Scientist: The target is a polymerase beta nucleotidyltransferase domain-containing protein from the Bacteroidota/Chlorobiota group.

Target sequence: MILSDTEKENIIRVISRKIDGRLKIFIYGSRIRNIASKESDIDILILSEKTISNEAIRKIKIELSESLGGTKIDIVQSTFDSKSPFVQLIEDDAVLIWERT

Starting nanobody, numbered sequentially like the target: QVQLVETGGGLVQAGGSLRLSCAASGNISDIYFIGWFRQAPGKQRELVAAIRGEYIRFYADSVKGRFTISRDNTKGSVYLQMNSLKPEDTAVYYCAAVRASNLNSPYIYWGRGTQVTVSS

A model of the two together, with the target as the first chain:
């Protein structure tokens, strides 16, 4: 995974303090594959107890991008009870970086 | 208002290949994923493959290694190359576009579908 320990810690800190309850944070996309660079987007999947508001997502993206040198942050979200087939497909190709029960 | 038009379906022998195309038009600026679903008679519609951007591609386990999703950057078309086809792949294949990054209640635009029939 092309993501430093410091970058992972920043991602976890910014997301986890804004979201209550059960939470999982995954990285997916080019950063997991051998085709990414440090300039590549950071693709994040969040699984949470409740849907996260659009405003909260926007604030998370802004804060993360600023702390990570202006890198574009992309967030998809779902809840643990989701029936969406897209969640399963993303999760199968993702790396869990942090969770809270 | 997104319109999706599928082409490339047909009848093929088992082991054969088909290439499906999806042309998307309308207000497509907010499309997050484009993908292919299929529905066999009497079964629920299932996601087969999806694409986002240059690097993100997903496949159902049943088609991994046989199907390839791709995009033509010059035309904006999305393709599904289907190789080593099996009778179990027989279905109506739908192009679908997902507008939102919240996957709990995705707004999905659907094409009209194209029939793929794989004979033994």
């Amino acid at each position: 995974m092309i993501l430093s320990d410091t970058e992972k810690e920043n991602i976890i800190r910014v997301i986890s303090r804004k979201i209550d309850g059960r939470l999982k944070i995954f990285i997916y996309g080019s950063r997991i594959r051998n085709i990414a660079s440090k300039e590549s987007d950071i693709d994040i999947l969040i699984l949470s107890e409740k849907t996260i508001s659009n405003e909260a997502i926007r604030k998370i993206k802004i804060e993360l991008s600023e702390s990570l040198g202006g890198t574009k942050i992309d967030i998809v979200q779902s809840t643990f009870d989701s029936k969406s087939p897209f969640v399963q497909l993303i999760e199968d190709d993702a790396v869990l970086i942090w969770e809270r029960t | 208002q997104v319109q999706l038009v599928e082409t490339g379906g047909g009848l093929v022998q088992a082991g054969g290949s088909l290439r499906l195309s999806c042309a998307a038009s309308g207000n497509i600026s907010d499309i997050y994923f484009i993908g292919w679903f299929r529905q066999a008679p009497g079964k629920q519609r299932e996601l087969v493959a999806a694409i986002r951007g240059e690097y993100i591609r997903f496949y159902a386990d049943s088609v991994k290694g046989r199907f390839t999703i791709s995009r033509d950057n010059t035309k904006g078309s999305v393709y599904l190359q289907m190789n080593s086809l099996k009778p179990e792949d027989t279905a109506v294949y739908y192009c679908a576009a997902v507008r939102a990054s919240n996957l709990n209640s995705p707004y999905i635009y659907w094409g009209r579908g194209t029939q793929v029939t794989v004979s033994s």

Colleague: All structures and binding effects here are model predictions, and experiments might show something different.

Scientist: The first trial changes the binder's leucine 103 to isoleucine, in CDR3. What happens?

Colleague: It ranks worse than the starting design. Leu103 packs against the target's Phe86 and Val87, and its backbone hydrogen-bonds to that of the target's Gln77. Isoleucine branches closer to the backbone, which may fit poorly, but the variant has no reliable pose to check.

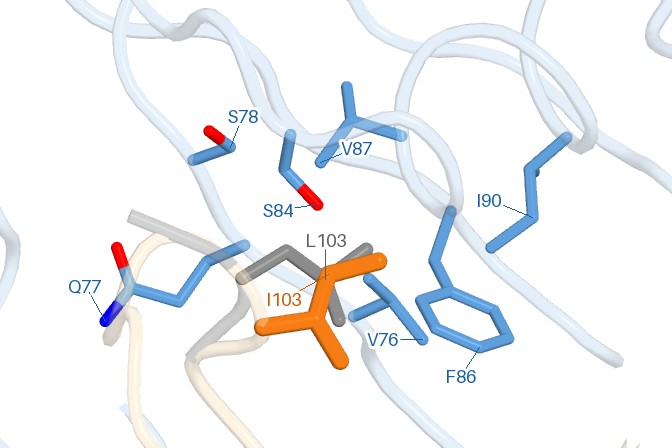
Leucine 103 to isoleucine near target Gln77, Phe86 and Val87, with the old side chain gray, the new one orange and target residues blue. These views use one predicted model apiece and draw its polar contacts as dashes; only those that persist from model to model count as bonds in the text.

Scientist: What about phenylalanine 58 to tryptophan, in CDR2?

Colleague: That is predicted to be neutral, so the starting design stays. Phe58 lies against the target's Tyr28, Leu89, Ile90 and Asp93, while tryptophan keeps only Leu89. Nearby binder residues both gain and lose contacts, and the larger ring brings no net advantage.

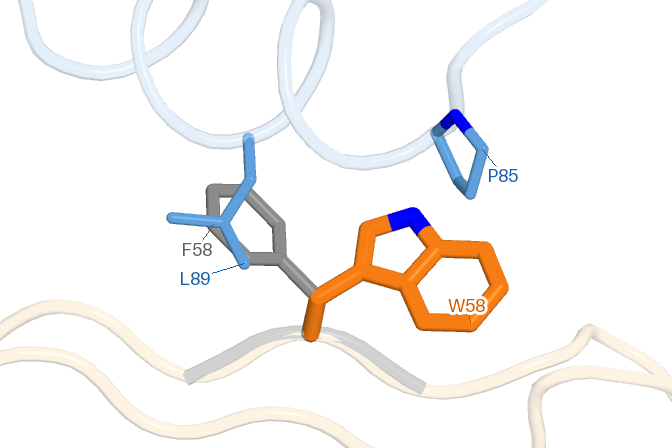
Phenylalanine 58 to tryptophan near target Pro85 and Leu89, with the old binder laid onto the new pose.

Scientist: And asparagine 102 to threonine, in CDR3?

Colleague: The variant is expected to be a weaker binder. Asn102 rests against the target's Gln77. Threonine might favor a different loop shape, though its complex is too uncertain to show the cause.

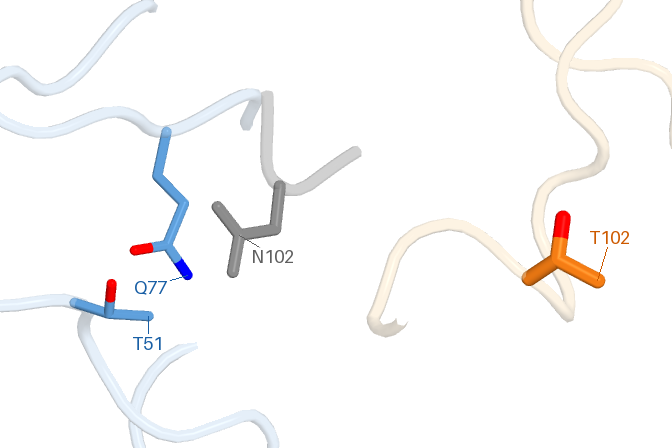
Asparagine 102 to threonine near target Thr51 and Gln77, overlaid on the earlier pose.

Scientist: How does leucine 103 to valine fare?

Colleague: It ranks worse, with no dependable pose. Valine branches early, like isoleucine, and is shorter, so it may struggle to reach the target's Phe86 and Val87.

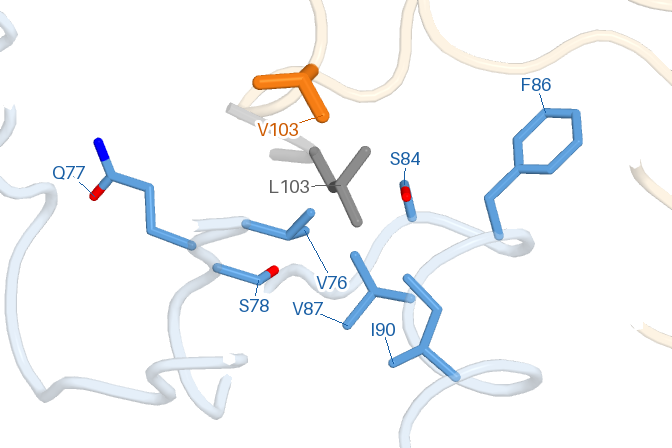
Leucine 103 to valine near target Gln77, Phe86 and Val87.

Scientist: What does phenylalanine 33 to valine do, in CDR1?

Colleague: It is predicted to be strongly deleterious. Phe33 packs against the target's Phe86 and Ile90. The variant cannot be placed with confidence, but valine presumably covers that hydrophobic patch less well than a broad ring.

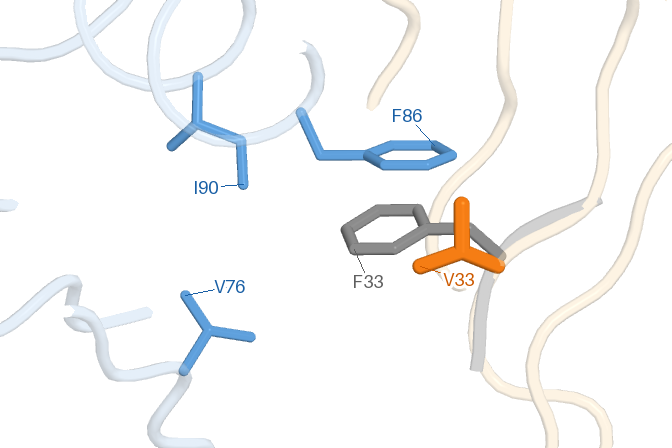
Phenylalanine 33 to valine near target Val76, Phe86 and Ile90, overlaid on the earlier pose.

Scientist: And leucine 103 to glutamine?

Colleague: That ranks far worse, so the starting design remains the best design so far. The pose is again uncertain. A polar amide beside the target's Phe86 and Val87 would probably give up water without finding hydrogen-bond partners.

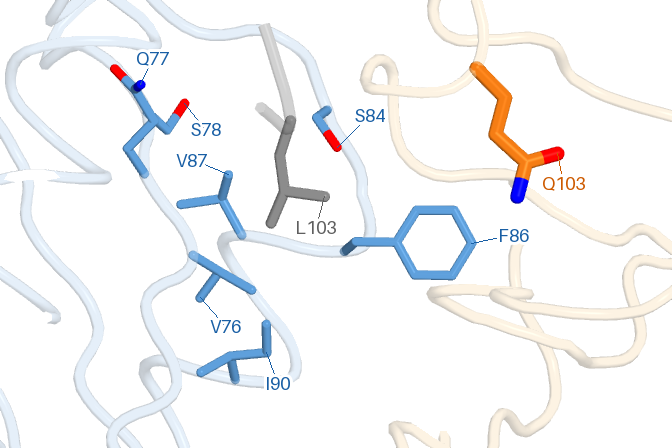
Leucine 103 to glutamine near target Gln77, Phe86 and Val87, overlaid on the earlier pose.

Scientist: What comes of tyrosine 32 to asparagine, in CDR1?

Colleague: It is predicted to be beneficial and is carried forward. Tyr32 hydrogen-bonds to the target's Asp74 and packs against Asp74 and Val76, whereas Asn32 only grazes them. The binder's Asn104 gains a hydrogen bond to the target's Ser82, but CDR3 loses some contact with Val76 and Thr79. These changes don't clearly explain the improvement.

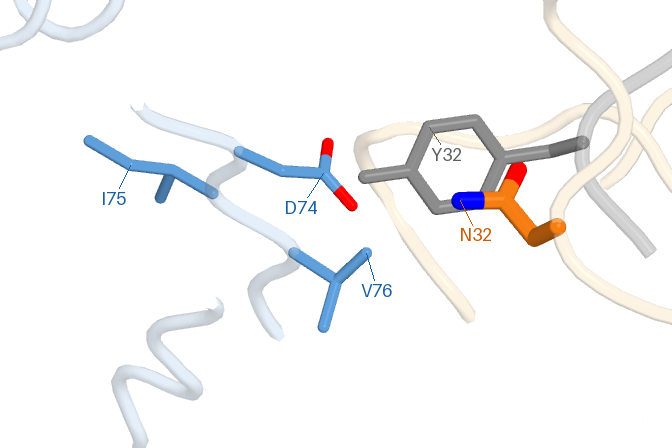
Tyrosine 32 to asparagine near target Asp74, Ile75 and Val76.

Scientist: On that design, what about serine 105 to proline, in CDR3?

Colleague: A much weaker binder is expected. Ser105 makes no lasting contact with the target, and the variant has no trustworthy pose. Proline restricts the backbone and removes its amide hydrogen, so it may distort the neighboring stretch that does bind.

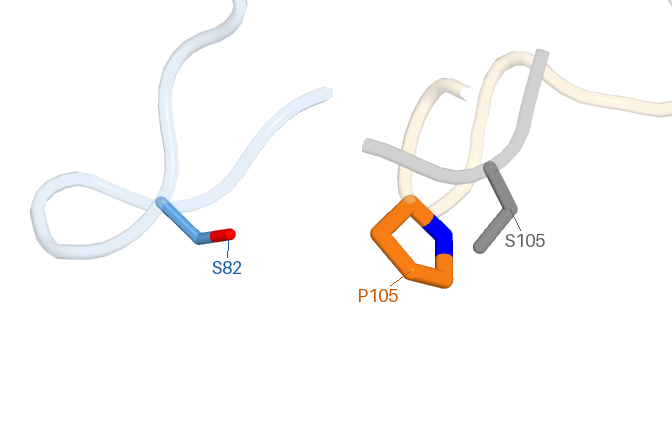
Serine 105 to proline near target Ser82.

Scientist: And arginine 52 to alanine, in CDR2?

Colleague: It ranks worse than the best design so far. Arg52 forms salt bridges with the target's Asp43 and Asp74 and leans on Tyr28. Alanine holds none of these contacts, suggesting that this acidic spot favors a positive charge that can reach it.

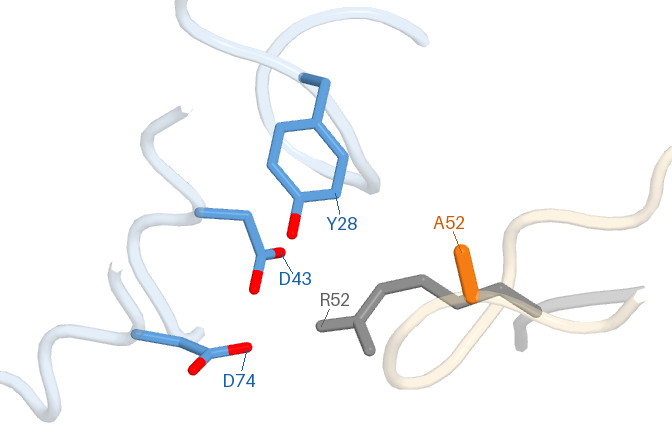
Arginine 52 to alanine near target Tyr28, Asp43 and Asp74.

Scientist: How does phenylalanine 58 to leucine compare?

Colleague: It ranks better and joins Asn32 in the best design so far. In this comparison Phe58 packs only against the target's Leu89, while leucine also reaches Ile90. Since tryptophan brings no gain, fit seems to matter more than bulk here.

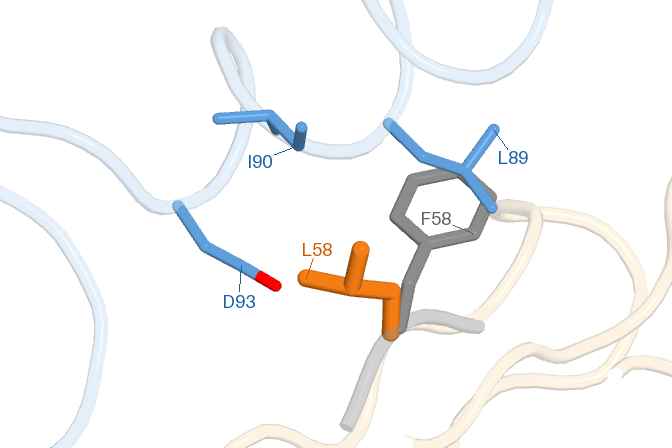
Phenylalanine 58 to leucine near target Leu89, Ile90 and Asp93, with the old binder laid onto the new pose.

Scientist: What about arginine 52 to lysine?

Colleague: This variant is expected to be a stronger binder, and the mutation is kept. With Leu58 in place, Arg52 pairs only with the target's Asp74. Lysine forms salt bridges with both Asp43 and Asp74 and hydrogen-bonds to Tyr28. It preserves the charge that alanine removes, and its compact tip may sit better among those partners.

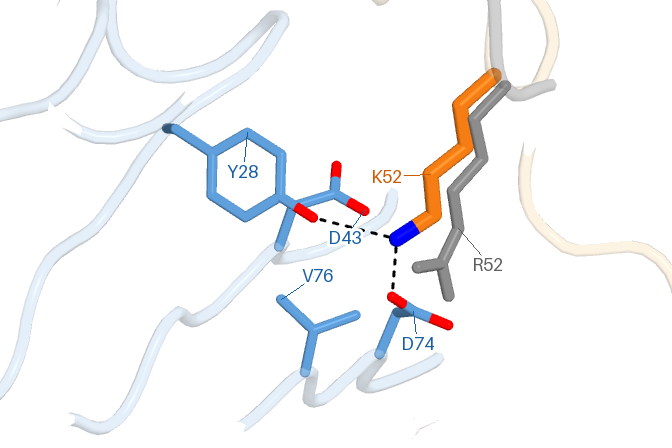
Arginine 52 to lysine near target Tyr28, Asp43 and Asp74.

Scientist: With those mutations in place, what does phenylalanine 33 to valine do?

Colleague: It again ranks far worse. Valine still touches the target's Phe86, as Phe33 does, and other binder residues even gain contacts. The contacts alone don't account for the drop, though the ring may fill space or support the binder's loops in a way valine cannot.

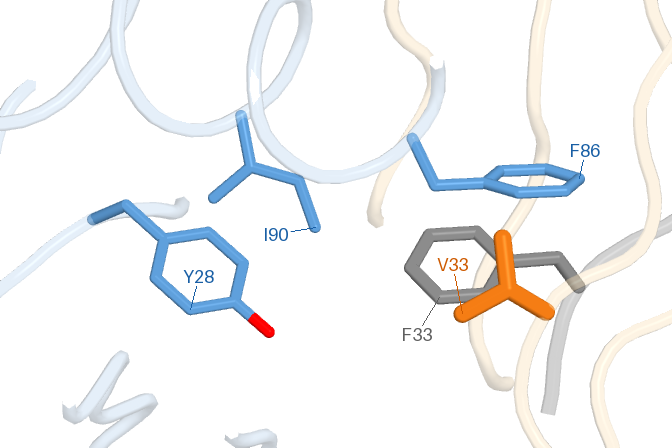
Phenylalanine 33 to valine near target Tyr28, Phe86 and Ile90.

Scientist: And leucine 103 to isoleucine on this same design?

Colleague: The mutation is predicted to be strongly deleterious. Isoleucine keeps leucine's packing against the target's Val76, Phe86 and Val87 and the backbone hydrogen bond to Ser84, but loses the backbone pairing with Gln77. The binder's Asn104 also loses its hydrogen bond to the target's Thr79. Early branching may push the loop out of line, which would fit the valine result too.

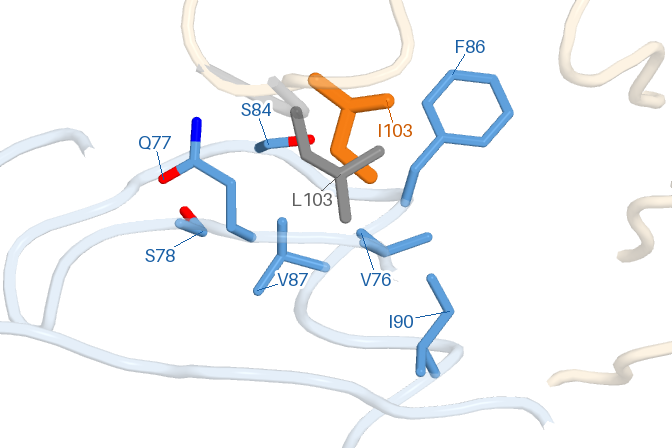
Leucine 103 to isoleucine near target Val76, Gln77, Ser84, Phe86 and Val87.

Scientist: What happens with phenylalanine 33 to lysine?

Colleague: It ranks far worse, and no convincing pose emerges. The mutation replaces the ring against the target's Phe86 with a flexible, charged chain, probably a poor match for that nonpolar surface.

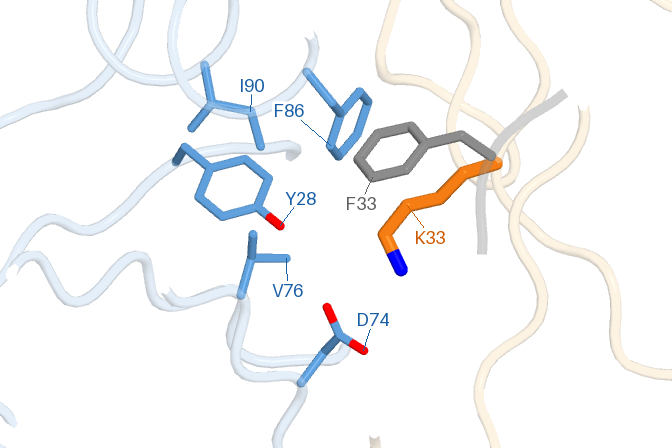
Phenylalanine 33 to lysine near target Tyr28, Asp74, Val76, Phe86 and Ile90.

Scientist: And asparagine 104 to aspartate, in CDR3?

Colleague: That is predicted to be beneficial, giving a new best design so far. Asn104 hydrogen-bonds to the target's Ser78, Thr79 and Ser82. Aspartate keeps the bonds to both serines, packs against them and bonds to Thr79 through that residue's backbone. A carboxylate is a good acceptor for hydroxyls and backbone amides, which may explain the gain. Elsewhere, the binder's Asn32 gains a hydrogen bond to the target's Asp74, and Phe33 reaches the target's Tyr28 and Val76, though some other packing is lost.

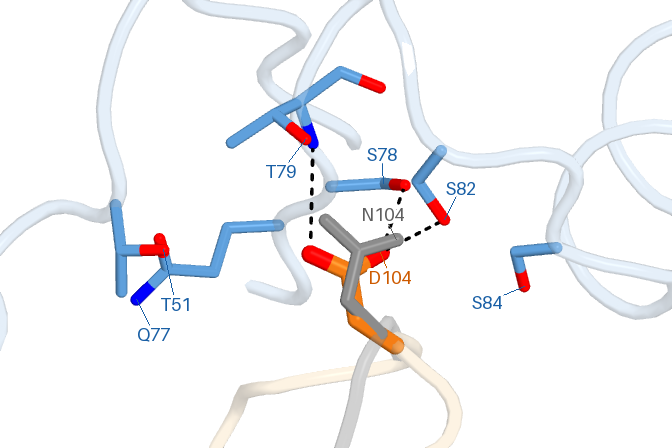
Asparagine 104 to aspartate near target Ser78, Thr79 and Ser82.

Scientist: What about tyrosine 59 to phenylalanine, in CDR2?

Colleague: It ranks about the same and is not adopted. Either ring only brushes the target's Leu89, so the hydroxyl seems to matter little.

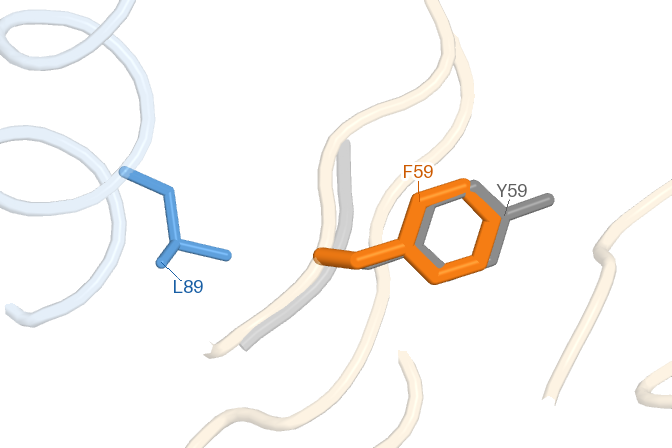
Tyrosine 59 to phenylalanine near target Leu89.

Scientist: Which design is best overall?

Colleague: The one combining tyrosine 32 to asparagine, arginine 52 to lysine, phenylalanine 58 to leucine and asparagine 104 to aspartate. It ranks far better than the start, and its interface is predicted with confidence.

Its sequence is: QVQLVETGGGLVQAGGSLRLSCAASGNISDINFIGWFRQAPGKQRELVAAIKGEYIRLYADSVKGRFTISRDNTKGSVYLQMNSLKPEDTAVYYCAAVRASNLDSPYIYWGRGTQVTVSS

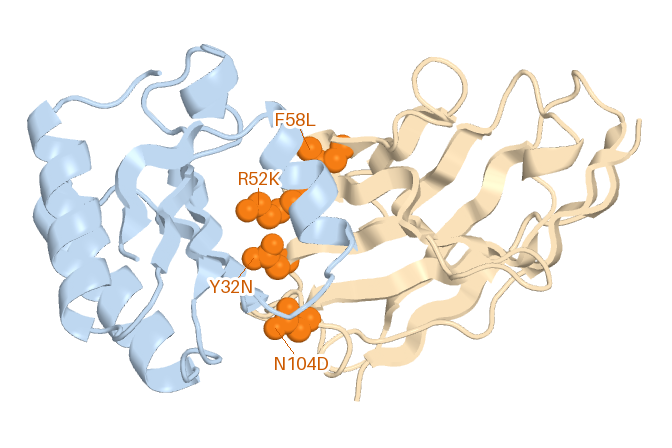
The whole final complex, with the target pale blue, the binder pale orange and side chains that differ from the start as orange spheres.

Scientist: So what does this target want from a binder?

Colleague: The predictions favor hydrophobic cover for the target's Phe86 and its neighbors. The binder supplies it with an aromatic ring at 33 and leucines at 58 and 103, alongside framework residues Phe37 and Leu47, which no trial changes. Leu103 also pairs its backbone with the target's Gln77, an arrangement worth preserving.

Around that patch, they favor lysine at binder position 52 for the target's Asp43, Asp74 and Tyr28, and aspartate at 104 for the target's Ser78, Thr79 and Ser82. Asparagine ranks better than tyrosine at 32.

On the binder, they argue against valine or lysine at 33, isoleucine, valine or glutamine at 103, and removing the positive side chain at 52. Threonine at 102 and proline at 105 are also disfavored, suggesting that CDR3 needs to keep its shape, even where a residue has no steady contact with the target.